Side-chain replacements in a minibinder for a shrimp hemicentin-2-like protein

The target is a putative hemicentin-2-like protein from Penaeus vannamei, possibly a single domain of it: MNLPLSPAVPMSSAYGVSGAPGKLPCVVIQRQLRDTPVLVLWYKDGARLPFFTLDLRESGDKKEFVDHDVRGRVRSDISGSFLAFDPLVGSDTGIYKCRVDFENSPTLAALVNLTVYGKEAVVVVDA

The starting design is a 65-residue minibinder: MKEEILERMEREAQGIYRFFVIILRDLLNMGDATYEELEKLFKTFIENMEKVIEKYEKKLEEAEQ

Modelled complex:
């Protein structure tokens, strides 16, 4: 697992609590307005295989390709703007990459640094 | 009704196959794919296909009732 992160790849932060829902933004989708995104692939911690892949074409057929470890817990919105966990688990902590393939433009990627806190870190009164 | 259900199943199965090929191509282009990586990719492909099969077996059963 190799991690010199490219300085040109944007990185954002996300935070969550184990057992609660959480979202990871794909800022590539949110910022790229002039070309049609075709495919979104999500990777964790420098893995070379995605754990979640989304087809954004208007086929209406099969939209997702999902790894076992996240099946049933992870979904995306129709536009690919974010990846939603419900629930988050502590092992979801990590650095995520969303890669977006476009119809006409080069592939772009962005990183999200997700920290998931244990339930013990939440003040009991705040339950 | 039955023919339409089978046509939808075929399109979804073809979608799963397309995802698999895209990801496999990416992995092979990176070089030095490991047995662990290939095994995981094949497992993921099989599991996604199983979900399609289960979905459409249920729909065909419902259409007969």
């Amino acid at each position: 697992m190799n991690l010199p992160l490219s300085p040109a790849v944007p990185m954002s932060s996300a935070y969550g609590v184990s057992g609660a829902p959480g979202k990871l933004p794909c800022v590539v989708i949110q910022r790229q307005l002039r070309d049609t995104p075709v495919l979104v692939l999500w990777y964790k911690d420098g893995a070379r295989l995605p754990f979640f892949t989304l087809d954004l074409r208007e086929s209406g057929d099969k939209k997702e390709f999902v790894d076992h470890d996240v099946r049933g817990r992870v979904r995306s919105d129709i536009s690919g703007s974010f990846l939603a966990f419900d629930p988050l688990v502590g092992s979801d902590t990590g650095i995520y990459k969303c890669r977006v393939d476009f119809e006409n433009s080069p592939t772009l990627a962005a990183l999200v640094n997700l920290t998931v806190y244990g339930k013990e870190a939440v003040v009991v009164v705040d339950a | 009704m039955k023919e339409e259900i089978l046509e939808r199943m075929e399109r979804e199965a073809q979608g799963i196959y397309r995802f698999f090929v895209i990801i496999l191509r990416d992995l092979l282009n990176m070089g030095d794919a490991t047995y662990e990586e290939l095994e995981k990719l094949f497992k993921t492909f099989i599991e996604n296909m199983e979900k399609v099969i289960e979905k459409y077996e249920k729909k065909l059963e419902e259409a007969e009732q």

The target site has a hydrophobic patch of Leu39, Leu49, Pro50 and Phe65, bordered by charged residues including Arg48, Asp55, Asp61, Asp67, Arg71 and Arg99. The binder covers it with two helices joined by a short loop. All structures here are modeled, so every effect on binding is a prediction rather than a measurement. Each step is made from, and compared with, the best design so far.

The first step pairs R11N with D26G in helix 1, and computed binding goes down sharply. Binder Arg11 and Asp26 form salt bridges with target Asp61 and Arg99, respectively. Asn11 hydrogen bonds to target Lys63 instead, while Gly26 makes no lasting contact. Both the lost charge pairs and glycine's tendency to loosen a helix may contribute.

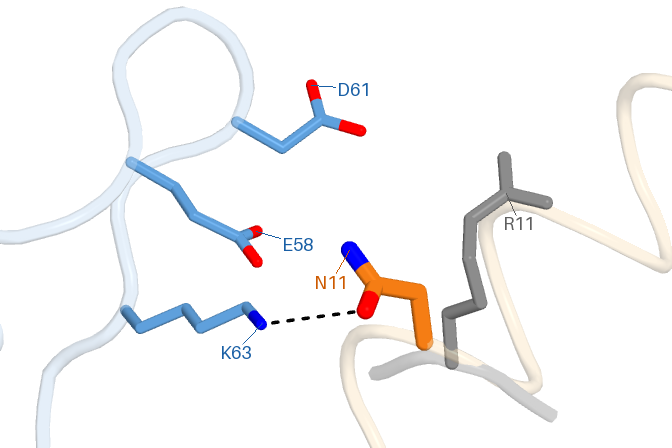
R11N near target Glu58, Asp61 and Lys63, with the old side chain gray, the new one orange and target residues blue. Dashes in these pictures mark polar contacts in a single prediction; the text goes by what most predictions agree on, which may be fewer bonds.

E47D, in helix 2, is predicted to be beneficial. Binder Glu47 rests against target His68 and hydrogen bonds to it. Asp47 keeps the packing but trades the hydrogen bond for a salt bridge with target Arg71, suggesting that the shorter side chain positions the same charge more usefully. The replacement is carried forward.

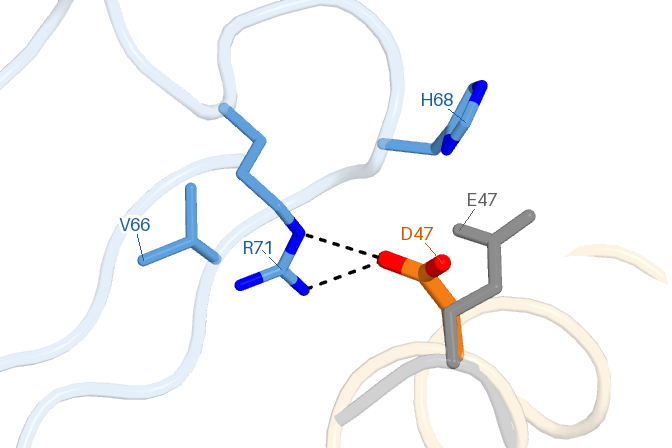
E47D with target Val66, His68 and Arg71.

I23Y in helix 1 and G31W in the loop together give a far poorer predicted binder. Binder Ile23 sits against target Pro50 and Phe65, and the backbone of binder Gly31 hydrogen bonds to target Arg48. The variant cannot be placed reliably on the target, so crowding at the patch and distortion of the loop remain only possible explanations.

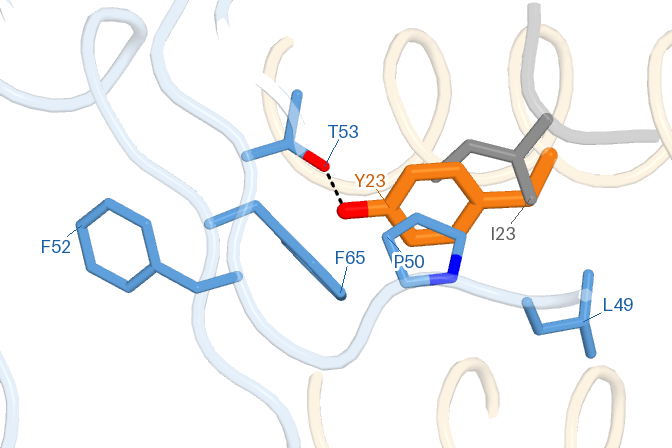
I23Y among target Leu49, Pro50, Phe52, Thr53 and Phe65.

With K40M and K51R in helix 2, predicted binding is greatly reduced. Binder Met40 preserves the lysine's contact with target Leu49 but cannot form its salt bridges to target Asp67 and Asp69. Binder Arg51 only grazes target Glu64 and Arg71, whereas Lys51 lies against the latter. Losing the charge at position 40 is a plausible cause, though it is not tested alone.

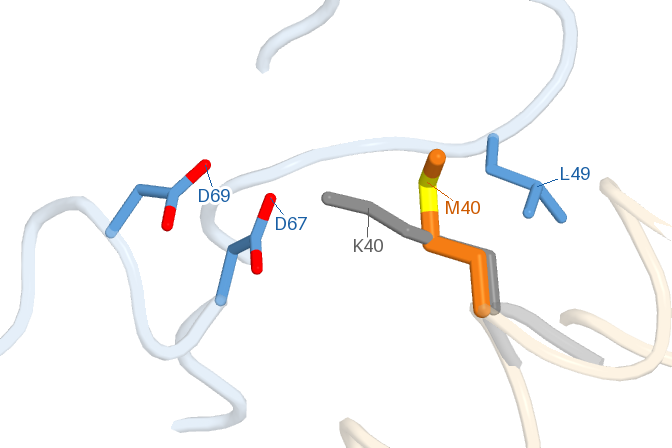
K40M beside target Leu49, Asp67 and Asp69.

The design carrying R11L and F20A in helix 1 ranks much lower. Binder Leu11 gives up the salt bridge to target Asp61 and just brushes target Lys63. Position 20 is in marginal contact with target Phe65 both before and after, so any cost of removing its ring may lie in the binder's own packing.

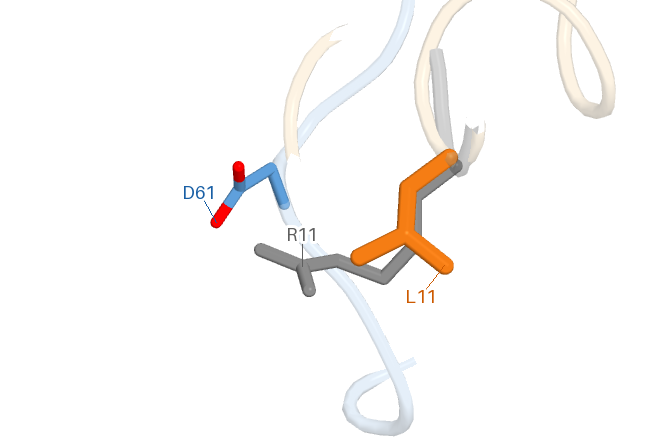
R11L near target Asp61.

The loop replacement A33P is predicted to be neutral. Alanine and proline both lie at the very edge of contact with target Arg48, and the loop appears to accept the more rigid residue without gaining from it. The binder keeps Ala33.

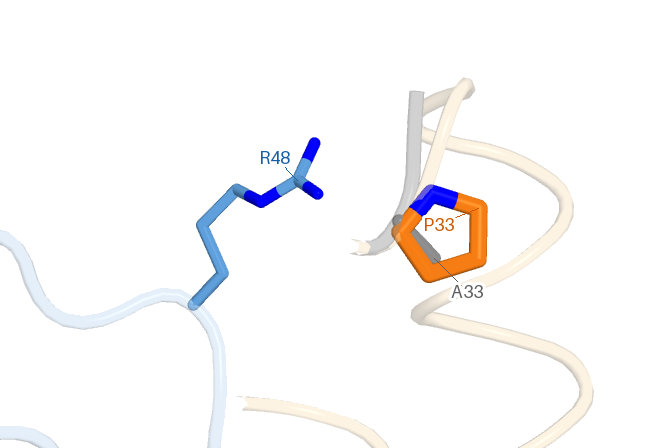
A33P near target Arg48.

Combining I22F in helix 1 with N48D in helix 2 is predicted to be strongly deleterious. Binder Phe22 keeps the contact with target Leu39 and also reaches target Leu41. Binder Asn48 lies against target Phe65 and hydrogen bonds to target Arg71 and the Val66 backbone, whereas Asp48 makes only a salt bridge to Arg71. Aspartate lacks the amide's hydrogen bond donor, which may matter here, but the larger ring at position 22 could also shift the fit.

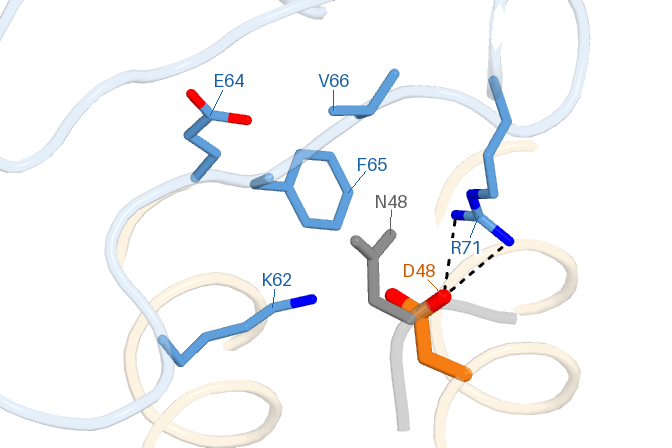
N48D with target Lys62, Glu64, Phe65, Val66 and Arg71.

L41Y and D47L, both in helix 2, send computed binding far down. In the best design so far, binder Leu41 touches target Leu49, and binder Asp47 meets target His68 and Arg71. The variant has no trustworthy modeled position. Leucine cannot form the Arg71 salt bridge and tyrosine may be too bulky, but their effects cannot be separated.

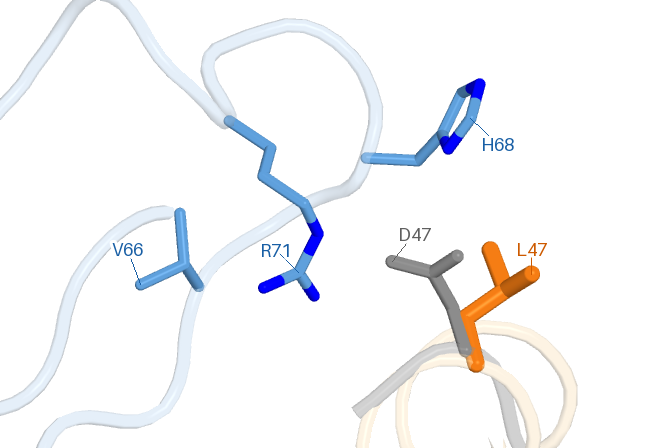
D47L, laid onto the earlier design's pose, with target Val66, His68 and Arg71.

T34E alone makes a much poorer predicted binder. Binder Thr34, in the loop, scarcely reaches target Arg48, yet with glutamate there the placement of the binder becomes uncertain. The contacts do not explain this. Threonine often caps the start of a helix, so a structural role is possible.

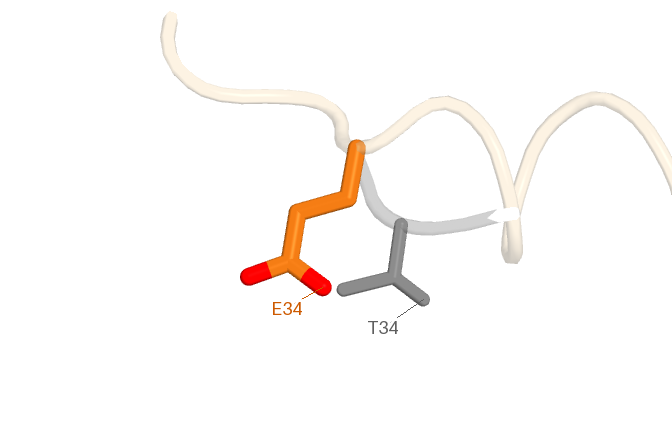
T34E, with no target residue close enough to be drawn.

Predicted binding is reduced by F19R in helix 1 together with K51P in helix 2. Binder Arg19 keeps much of the phenylalanine's packing and adds a hydrogen bond to the backbone of target Lys63, but loses target Thr53 and Glu64. Binder Pro51 drops the contact with target Arg71. Proline also tends to break helices, so either replacement could be responsible.

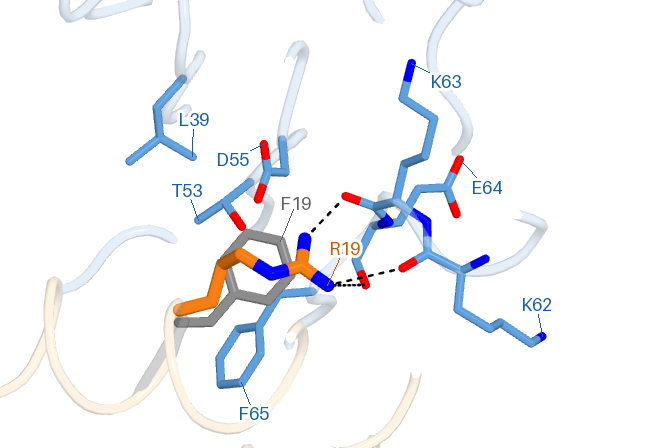
F19R among target Leu39, Thr53, Asp55, Lys63, Glu64 and Phe65.

The next step, I23T in helix 1, ranks far lower. Binder Ile23 covers target Pro50 and Phe65, and the threonine variant yields no dependable model of the complex. Threonine is branched like isoleucine but smaller and polar. Together with the earlier tyrosine variant, this suggests a need for a hydrophobic side chain of closely matched size.

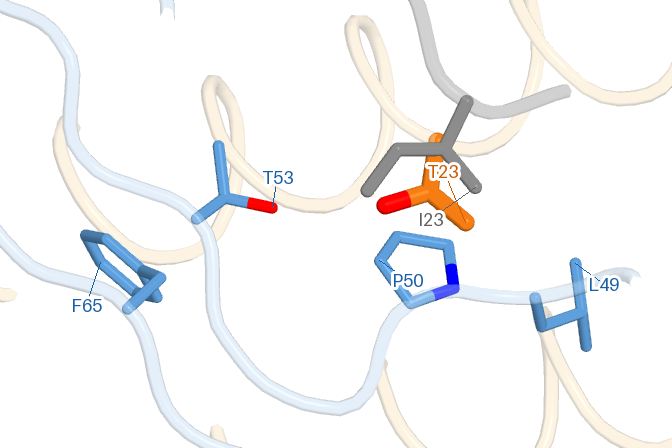
I23T with target Leu49, Pro50, Thr53 and Phe65.

Computed binding goes down steeply with E37F and D47W in helix 2. Binder Phe37 lies against target Arg48, and binder Trp47 against target Val66, His68 and Arg71, but the salt bridges from these positions to the arginines are gone. The binder loop also loses its backbone hydrogen bonds to Arg48, although binder Asp32 gains a salt bridge there. Aromatic packing seems a poor substitute for the original polar contacts.

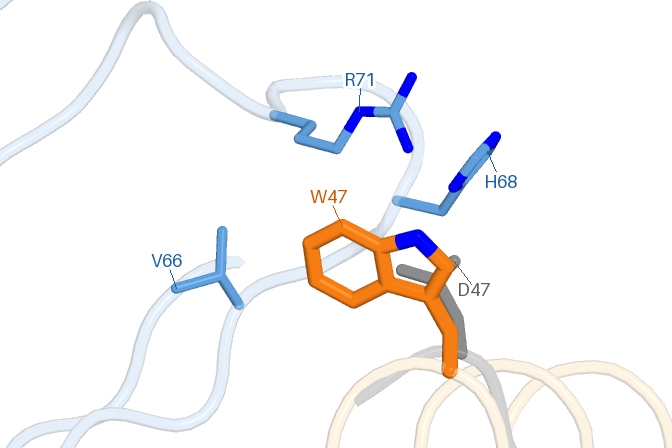
D47W against target Val66, His68 and Arg71.

F19I in helix 1 and K43N in helix 2 give a better predicted binder. Binder Ile19 keeps target Thr53, Asp55 and Phe65 while letting go of Leu39, Lys63 and Glu64. Position 43 has no persistent target contact either way. Binder Phe20 and Leu41 now settle against target Phe65, which may outweigh the lost salt bridges from binder Arg11 and Lys40 to target Asp61 and Asp69. Neither replacement is tested alone, and both are carried forward.

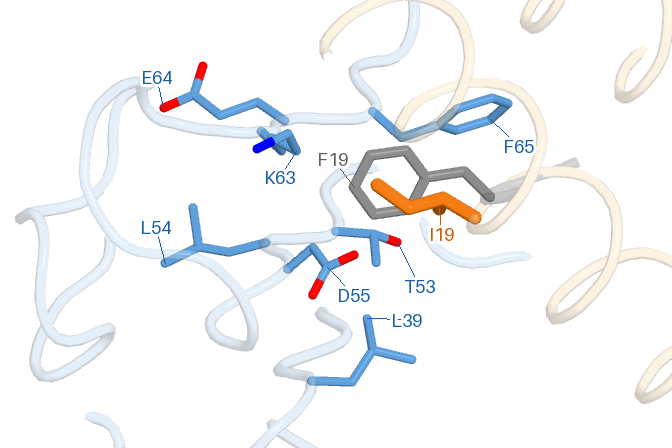
F19I among target Leu39, Thr53, Leu54, Asp55, Lys63, Glu64 and Phe65.

F45E, in helix 2, is predicted to be deleterious. Both binder side chains contact target Phe65, so the difference probably lies in chemistry: a carboxylate is costly to shield from water beside a hydrophobic ring.

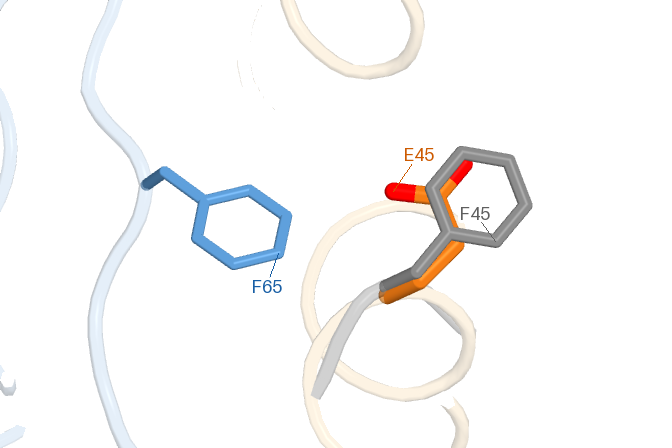
F45E beside target Phe65.

With F45Y at the same position, predicted binding is essentially unchanged. Tyrosine maintains the contact with target Phe65, consistent with a position that suits an aromatic ring and tolerates a hydroxyl better than a charge. Binder Phe45 stays.

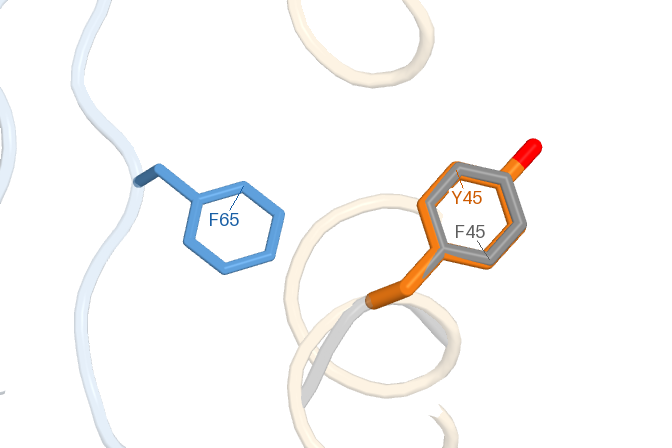
F45Y beside target Phe65.

K51Y, in helix 2, ranks about level with the best design so far. Tyrosine lies against target Arg71 as the lysine does. Binder Arg11 regains its salt bridge to target Asp61, and binder Asp47 adds a hydrogen bond to target His68, with no evident net benefit. The replacement is not kept.

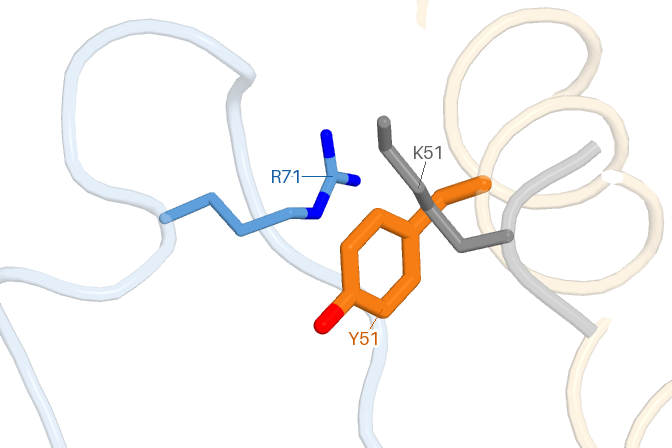
K51Y next to target Arg71.

Pairing K2R with K51Y is predicted to be neutral. Binder position 2, in helix 1, does not engage the target with either side chain, and binder Tyr51 again rests on target Arg71. Neither replacement is carried forward.

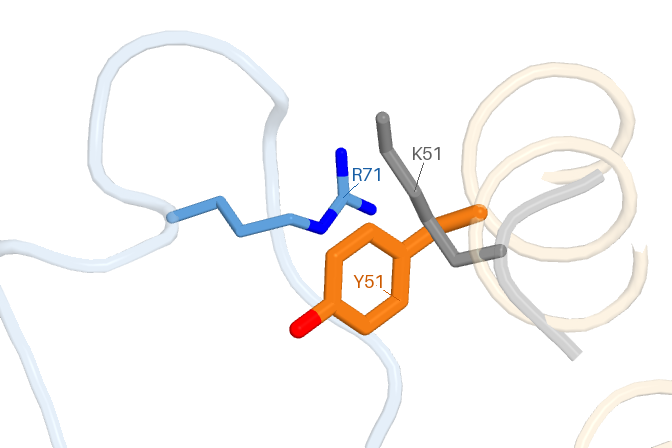
K51Y in the paired variant, next to target Arg71.

With E12Q and G15A in helix 1, predicted binding is improved. Binder Glu12 holds a negative charge near target Asp61, whereas neutral Gln12 hydrogen bonds to the backbone of target Lys62 and lies against Lys63. Binder Gly15 hardly reaches that same Lys63, while Ala15 contacts both it and target Asp55. Relief of repulsion, a filled gap and a steadier helix may all contribute. Both replacements are kept.

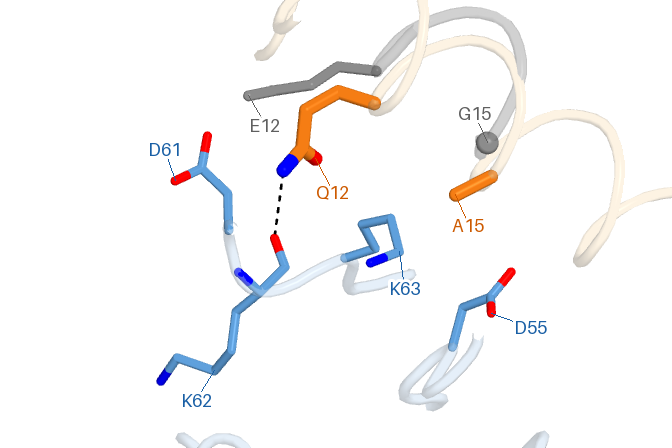
E12Q and G15A with target Asp55, Asp61, Lys62 and Lys63.

The best design overall carries E12Q, G15A, F19I, K43N and E47D. It is a far better predicted binder than the starting design, and its interface is modeled with confidence. Its sequence is: MKEEILERMERQAQAIYRIFVIILRDLLNMGDATYEELEKLFNTFIDNMEKVIEKYEKKLEEAEQ

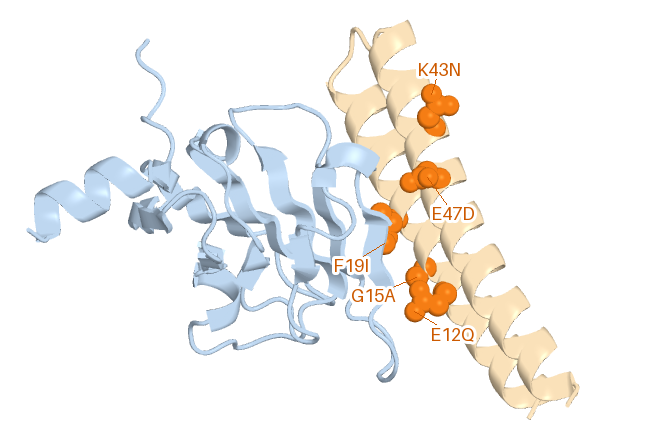
The whole final complex, with the target pale blue, the binder pale orange and side chains that differ from the start as orange spheres.

The predictions favor a binder that surrounds target Phe65 with closely fitted, mostly hydrophobic side chains, here Ile16, Ile19, Phe20, Ile23, Leu41, Thr44 and Phe45. Position 23 prefers isoleucine to threonine, and position 45 accepts phenylalanine or tyrosine more readily than glutamate. Near target Asp61 to Lys63, the favored combination is a neutral amide at binder position 12 with alanine at 15.

Around this center, the favored design matches the target's charges: binder Asp26, Glu37, Lys40 and Asp47 pair with target Arg99, Arg48, Asp67 and Arg71, respectively, while binder Asn48 hydrogen bonds to the target backbone. Of these, only the preference for aspartate over glutamate at 47 is tested in isolation. The predictions argue against exchanging these polar residues for hydrophobic ones, against glutamate at loop position 34 and, on the evidence of paired replacements alone, against bulky rings at 23 and 31 or new glycines and prolines within the helices.